The binder covered a largely helical surface on a MarR family transcriptional regulator from Halalkalicoccus, where nonpolar side chains lay among acidic residues and arginines, with loops completing the site.

Target sequence: MSDPVELGCELLEHCEDEALELSAAVDRLETVTTDPHLTREILDTAEKRGIITREDGLIRPRRGAFVSFESEVVTKEGEFSCRRCGAGLSTGHFIRFESGEHGPFGSSCVRKVTGRE

Starting binder, a nanobody: QVQLVESGGGLVQPGGSLRLSCAASGFTLSSYWLAWFRQAPGKEREGVSWLGRRTGRATYVDSVKDRFTISRHNANNTVYLQMNMLKPEDTAIYYCAALDILRFLEYDGDGDYWGQGTQVTVSS

Predicted complex (target, then binder):
């Protein structure tokens, strides 16, 4: 089982946005946890590690964009529920992180959680 | 006037079901993280379920997992707690709460708005 703090930090690191509102970042972190204390810990840890910076209600991921969306997302067949919207899926999209995979998502939701739409 | 009002509590037999409702007035629930708490006689108030504003994903305390379901209905500005397979241990006053997650991230707190509570009693 992946550590939610590590998973949340990696999700923020993989966001393509040059900048996003704090509310948008929190919405994406809802796919990792809905415990508000863990949400704060993720943001604090990511900032401490230099993965993001925070200024005037904006979050700026260090990388600014995915290096390659297709090489970091894998698909699996099965019976899933999308972590973002709850919809039933026969194909799950998972983002590969150092600490483990994050998912499943539908194809549109995986793009939304990484700032690709 | 800003308030949360719970309803749907009552007396129920073990194994029964209740649906609690929490209606907001004076503000819109859609931008808040939502929670249900409960407090049994002689015990500290404890969190039961949490729901963020985006994903529809919920967190539950282990003792109610798979028996309770939190849901939000933004169109009628209401949050629900469906309680199934009720046990005497679920007897408590149940409170709904709304949390401004952005303010929470700057300051600690349980929630910005709280209802006055509704009694749930489970006994044979």
């Amino acid at each position: 089982m992946s550590d939610p703090v590590e998973l949340g930090c990696e999700l923020l690191e993989h966001c393509e946005d040059e900048a996003l509102e704090l509310s948008a970042a929190v919405d994406r972190l809802e796919t990792v946890t809905t415990d508000p204390h863990l949400t704060r810990e993720i943001l604090d840890t990511a900032e401490k590690r230099g993965i993001i910076t925070r200024e005037d209600g904006l979050i700026r991921p260090r990388r600014g964009a995915f290096v390659s969306f297709e090489s970091e997302v894998v698909t699996k067949e099965g019976e899933f529920s999308c972590r973002r919207c709850g919809a039933g899926l026969s194909t799950g999209h998972f983002i590969r992180f150092e600490s483990g995979e994050h998912g499943p998502f539908g194809s549109s939701c995986v793009r939304k959680v990484t700032g690709r739409e | 006037q800003v308030q949360l009002v719970e309803s749907g509590g009552g007396l129920v037999q073990p194994g029964g079901s209740l649906r609690l409702s929490c209606a907001a007035s004076g503000f819109t629930l859609s931008s808040y993280w939502l929670a249900w708490f409960r407090q049994a006689p002689g015990k500290e108030r404890e969190g039961v379920s949490w729901l963020g504003r985006r994903t529809g994903r919920a967190t539950y305390v282990d003792s109610v997992k798979d028996r309770f379901t939190i849901s939000r209905h933004n169109a009628n500005n209401t949050v629900y707690l469906q309680m199934n397979m009720l046990k005497p241990e679920d007897t408590a006053i149940y409170y709904c709460a709304a949390l401004d997650i952005l303010r929470f991230l700057e300051y600690d707190g349980d929630g910005d708005y709280w209802g006055q509570g509704t009694q749930v009693t489970v006994s044979s």

All structures here were computed, and each edit was judged by how a model rated the predicted interface, with nothing measured. Residues are numbered sequentially along each chain, without an antibody numbering scheme. Each mutant was made from, and compared with, the best design so far, called the incumbent.

The model suggested that G52A/Y107L left affinity far lower than before. Binder G52 in CDR2 had only grazed target E30 and T34, as Y107 in CDR3 had grazed target R40, yet the mutant could not be placed reliably. Position 52 may have lacked room for a side chain, although either edit could have been responsible.

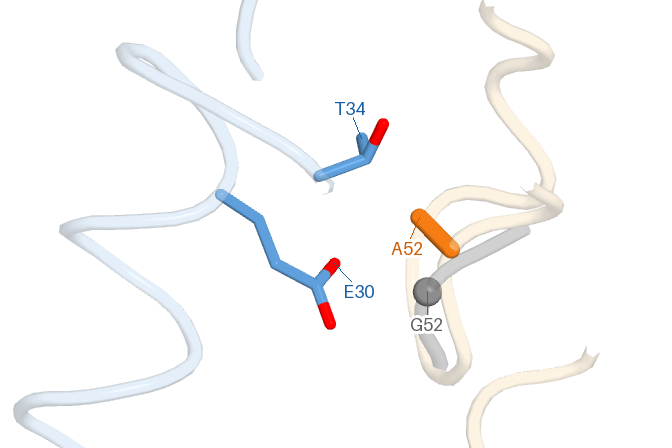
G52A near target E30 and T34, with the old side chain gray, the new one orange and target residues blue. These views use one predicted model apiece and draw its polar contacts as dashes; the text follows the consensus of the predictions, so the two can differ.

For predicted binding, T59I/L105M was very harmful. Binder T59 had hydrogen-bonded to target T34, and L105 had rested against target T39, R40 and L43. Isoleucine lacks threonine's hydroxyl, and methionine is longer and more flexible than leucine, but no dependable complex emerged to show which difference mattered.

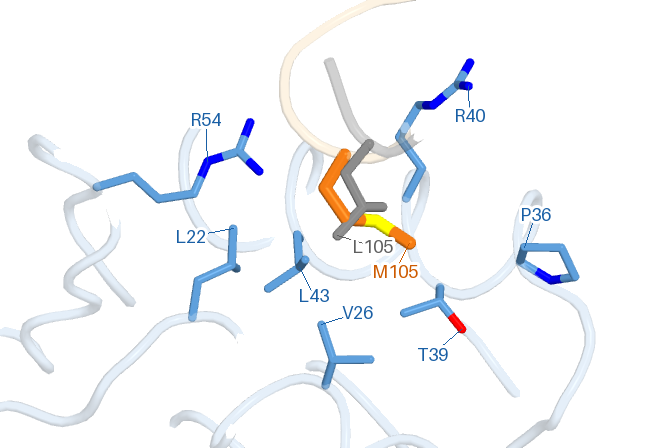
L105M among target residues including T39, R40 and L43.

R53Y probably left the binder holding the target about as tightly, according to the model. This CDR2 tyrosine kept the backbone hydrogen bond to target E30 and exchanged a salt bridge with target D27 for packing against V26. The exchange seemed roughly even, and the incumbent kept its arginine.

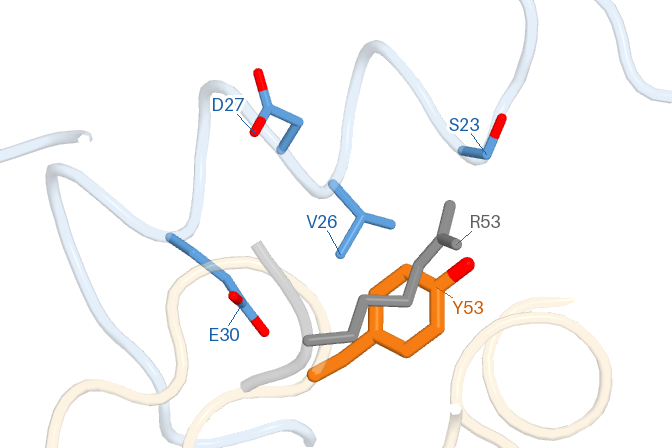
R53Y beside target S23, V26, D27 and E30.

Our calculations indicated that R53W/A58N strongly disfavored complex formation. Tryptophan gave up the salt bridge to target D27 without the packing that tyrosine had gained, and binder position 58 lost its faint contact with target T34. Binder T55 also lost a hydrogen bond to target E30. These losses in CDR2 may have explained the decline, though neither edit was tested alone.

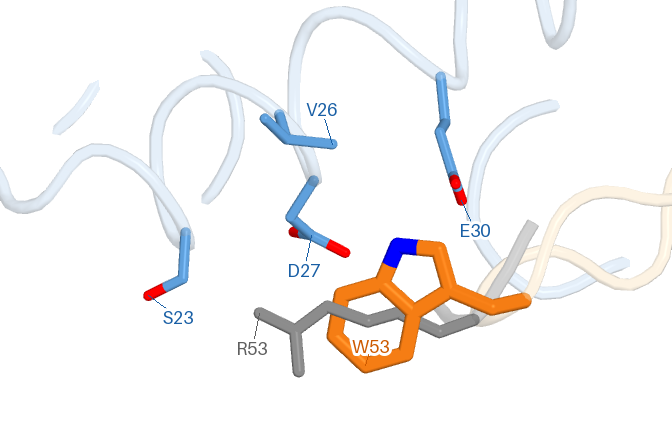
R53W beside target S23, V26, D27 and E30.

With R54F in place, the binder outperformed the incumbent in the prediction. The CDR2 arginine had formed a salt bridge with target D27 but sat close to the equally positive target R84. Phenylalanine lay against both and preserved the backbone hydrogen bond to target E30. Replacing repulsion with packing apparently outweighed the lost salt bridge, and R54F was carried forward.

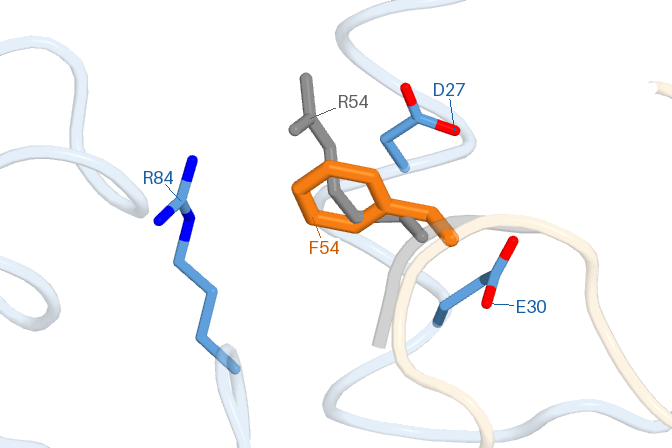
Binder edit R54F with target D27, E30 and R84.

F54G/F104E greatly weakened predicted binding. It removed the ring lying against target D27 and R84, along with a CDR3 ring that had covered target P36, H37 and R40. The model found no trustworthy arrangement, suggesting that a negative charge near R40 could not make up for so much lost aromatic surface.

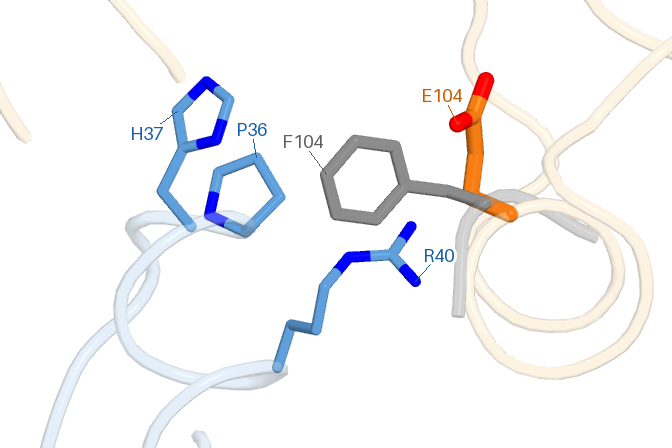
F104E with target P36, H37 and R40.

The model suggested that E106P left affinity much lower. Binder E106 in CDR3 had made no lasting contact, whereas proline touched target H37. However, binder F104 lost its packing with target P36 and H37, and L105 lost target T39. Proline restricts the backbone and probably reshaped the loop at its neighbors' expense.

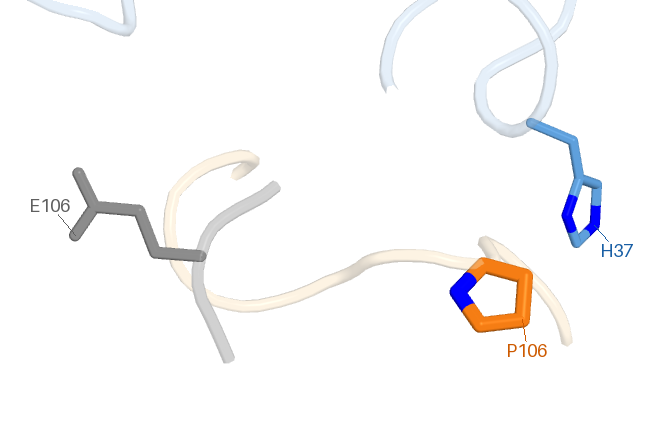
E106P near target H37, with the old binder laid onto the new pose.

For computed binding, L99Y/I101M was essentially inconsequential. Both CDR3 positions stayed against target P36, and position 101 also kept target V26. Tyrosine added packing and a hydrogen bond to target H37, while methionine reached target T39. Losses elsewhere, including binder W33's hydrogen bond to target E30 and T59's backbone bond to target T34, may have offset these gains. Neither edit was retained.

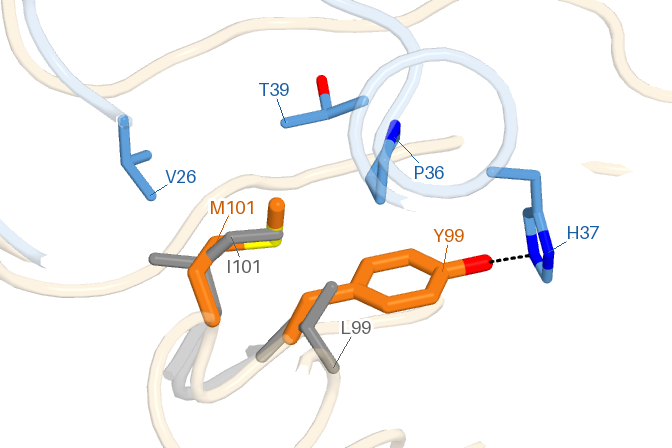
L99Y and I101M with target V26, P36, H37 and T39.

I101L was predicted to leave the binder attached far less tightly. Isoleucine had spanned target V26 and P36, whereas leucine met S23 and V26. Binder W33's hydrogen bond to target E30 also vanished, but earlier mutants had tolerated that. Losing P36, which methionine had still reached, was the likelier cause: side chains of equal size need not fill the same space.

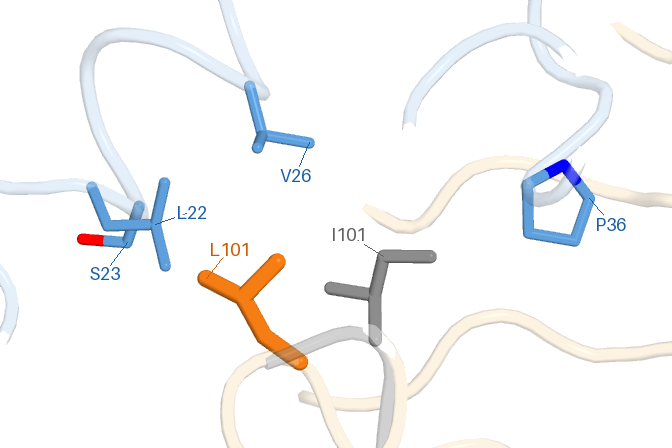
I101L among target L22, S23, V26 and P36.

Our calculations indicated that W33L/G109S favored complex formation. The CDR1 tryptophan had touched target V26, E30, T34 and P36, and leucine kept only P36. Binder W50 gained packing and a backbone hydrogen bond with target T34. In CDR3, S109 made no persistent contact, and D108 lost its salt bridge to target R40. A smaller residue at 33 perhaps let CDR2 settle better, but the edits were not separated, and both entered the incumbent.

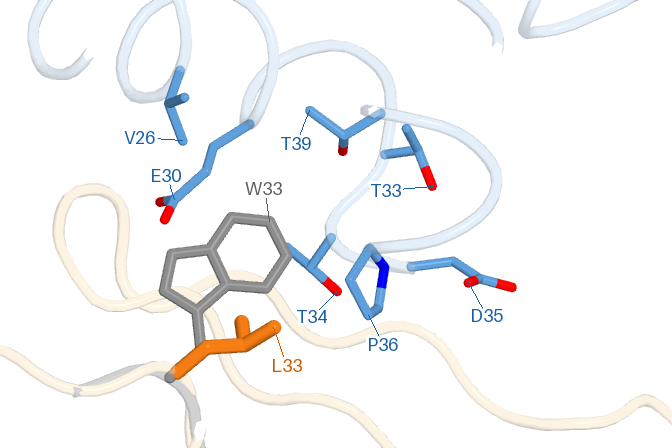
W33L amid target residues including V26, E30, T34 and P36.

With R57P/Y107G in place, the modelled binder fell far short of the incumbent. Binder Y107 had by now come to lie against target R40 and hydrogen-bond to D44, and glycine retained only a trace of the R40 contact. Proline at 57 still met target R83, but binder T55 lost its hydrogen bonds to target E30 and its packing with R84. Either loop could have accounted for the drop.

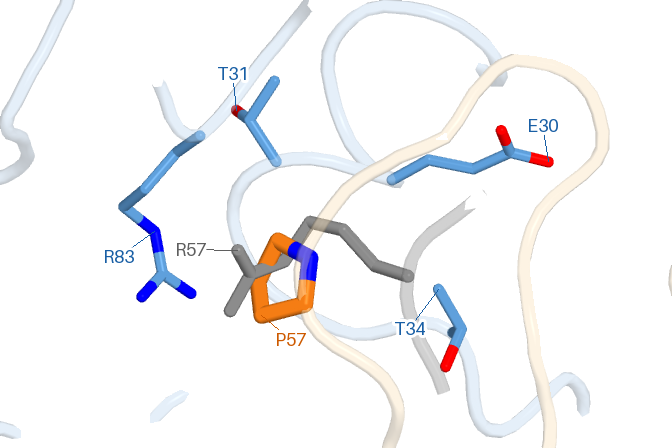
R57P with target E30, T31, T34 and R83.

R57I/F104Y sharply weakened computed binding. Isoleucine maintained contact with target R83, while tyrosine kept target P36 and R40 but lost H37. Binder I101 also ceded target V26 to L102, and E106 lost a salt bridge to target R54. The extra hydroxyl may have disturbed the fit of CDR3, although isoleucine could have contributed too.

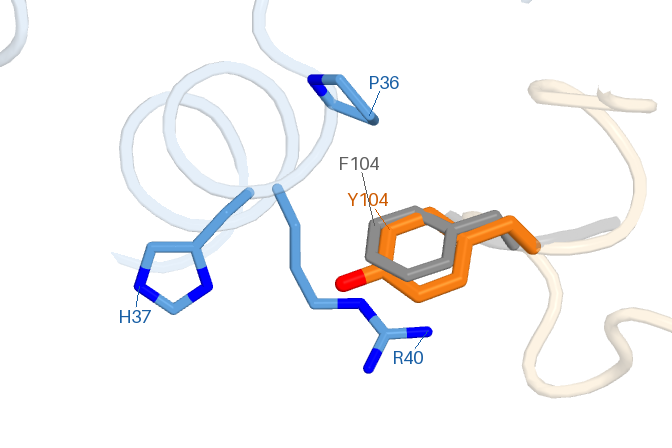
F104Y with target P36, H37 and R40.

The model suggested that L99Y alone left affinity about where it was. Leucine now only brushed target P36, and tyrosine found no stable partner. Binder D108 regained its salt bridge with target R40, while L105 and E106 lost polar contacts with target R54. Position 99 appeared peripheral, and the incumbent stood.

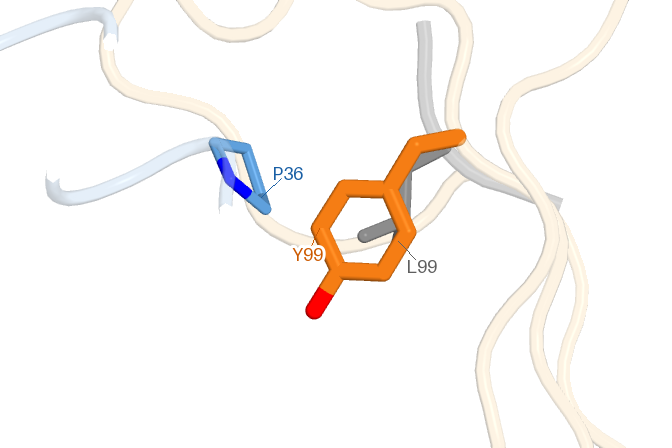
L99Y near target P36.

For predicted binding, L33V/R57N was beneficial. Valine preserved the contact with target P36. Asparagine removed a positive charge from beside target R83 and hydrogen-bonded to the backbones of target E30 and R83. The changed contacts pointed to position 57, though a contribution from valine could not be excluded. Both edits were kept.

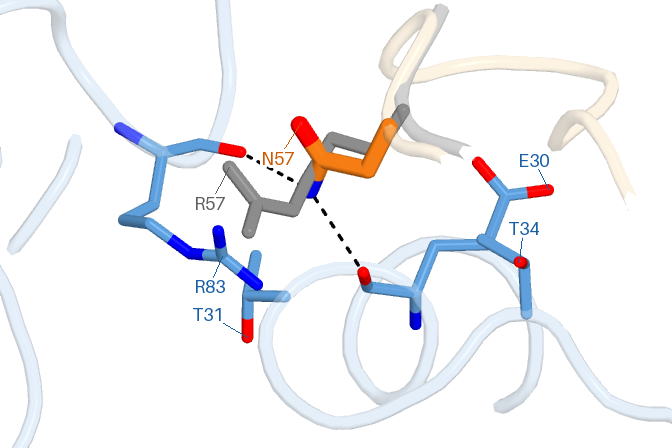
R57N with target E30, T31, T34 and R83.

G52R/L102R was expected to leave the binder holding on far less tightly. Binder G52 had sat at the edge of target E30 and T34, and L102 had leaned on target L22 and S23. No credible pose remained. Crowding at 52 or a charge in place of nonpolar packing at 102 could each have explained this.

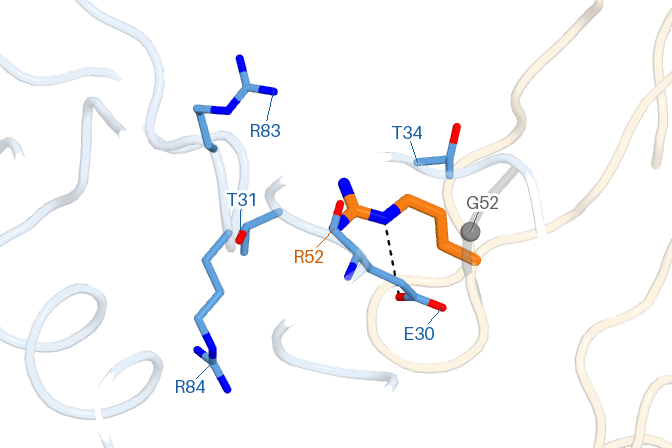
G52R among target E30, T31, T34, R83 and R84.

The best design overall carried W33V/R54F/R57N/G109S and was predicted to bind far better than the start, with a confidently modelled interface.

Final sequence: QVQLVESGGGLVQPGGSLRLSCAASGFTLSSYVLAWFRQAPGKEREGVSWLGRFTGNATYVDSVKDRFTISRHNANNTVYLQMNMLKPEDTAIYYCAALDILRFLEYDSDGDYWGQGTQVTVSS

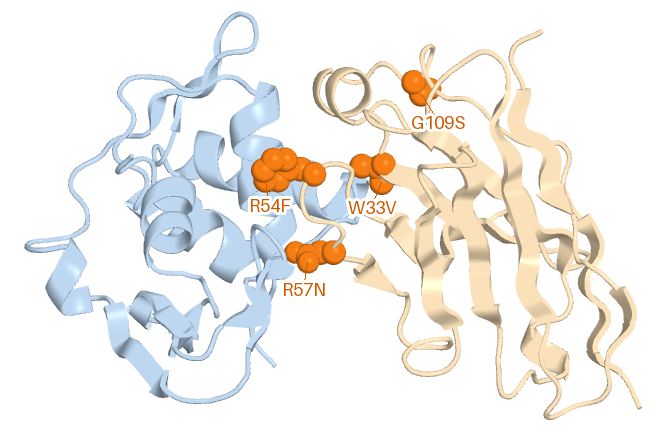
The final complex, with the target pale blue, the binder pale orange and side chains that differ from the start as orange spheres.

Against this target, the predictions favored a CDR2 matched to the local charges: arginine at 53 facing target D27, but neutral residues near target R83 and R84, namely phenylalanine at 54 and asparagine at 57. Threonines at 55 and 59 supplied hydrogen bonds to target E30 and T34, while W50 and a modest aliphatic residue at 33 covered target P36. In CDR3, they favored nonpolar I101, L102, F104 and L105 against the target's helices, with Y107 reaching target R40 and D44.

The clearest things to avoid were proline at 106 and leucine at 101, each strongly disfavored alone. Paired edits also cautioned, less conclusively, against enlarging binder G52, altering F104 or removing the ring at 107.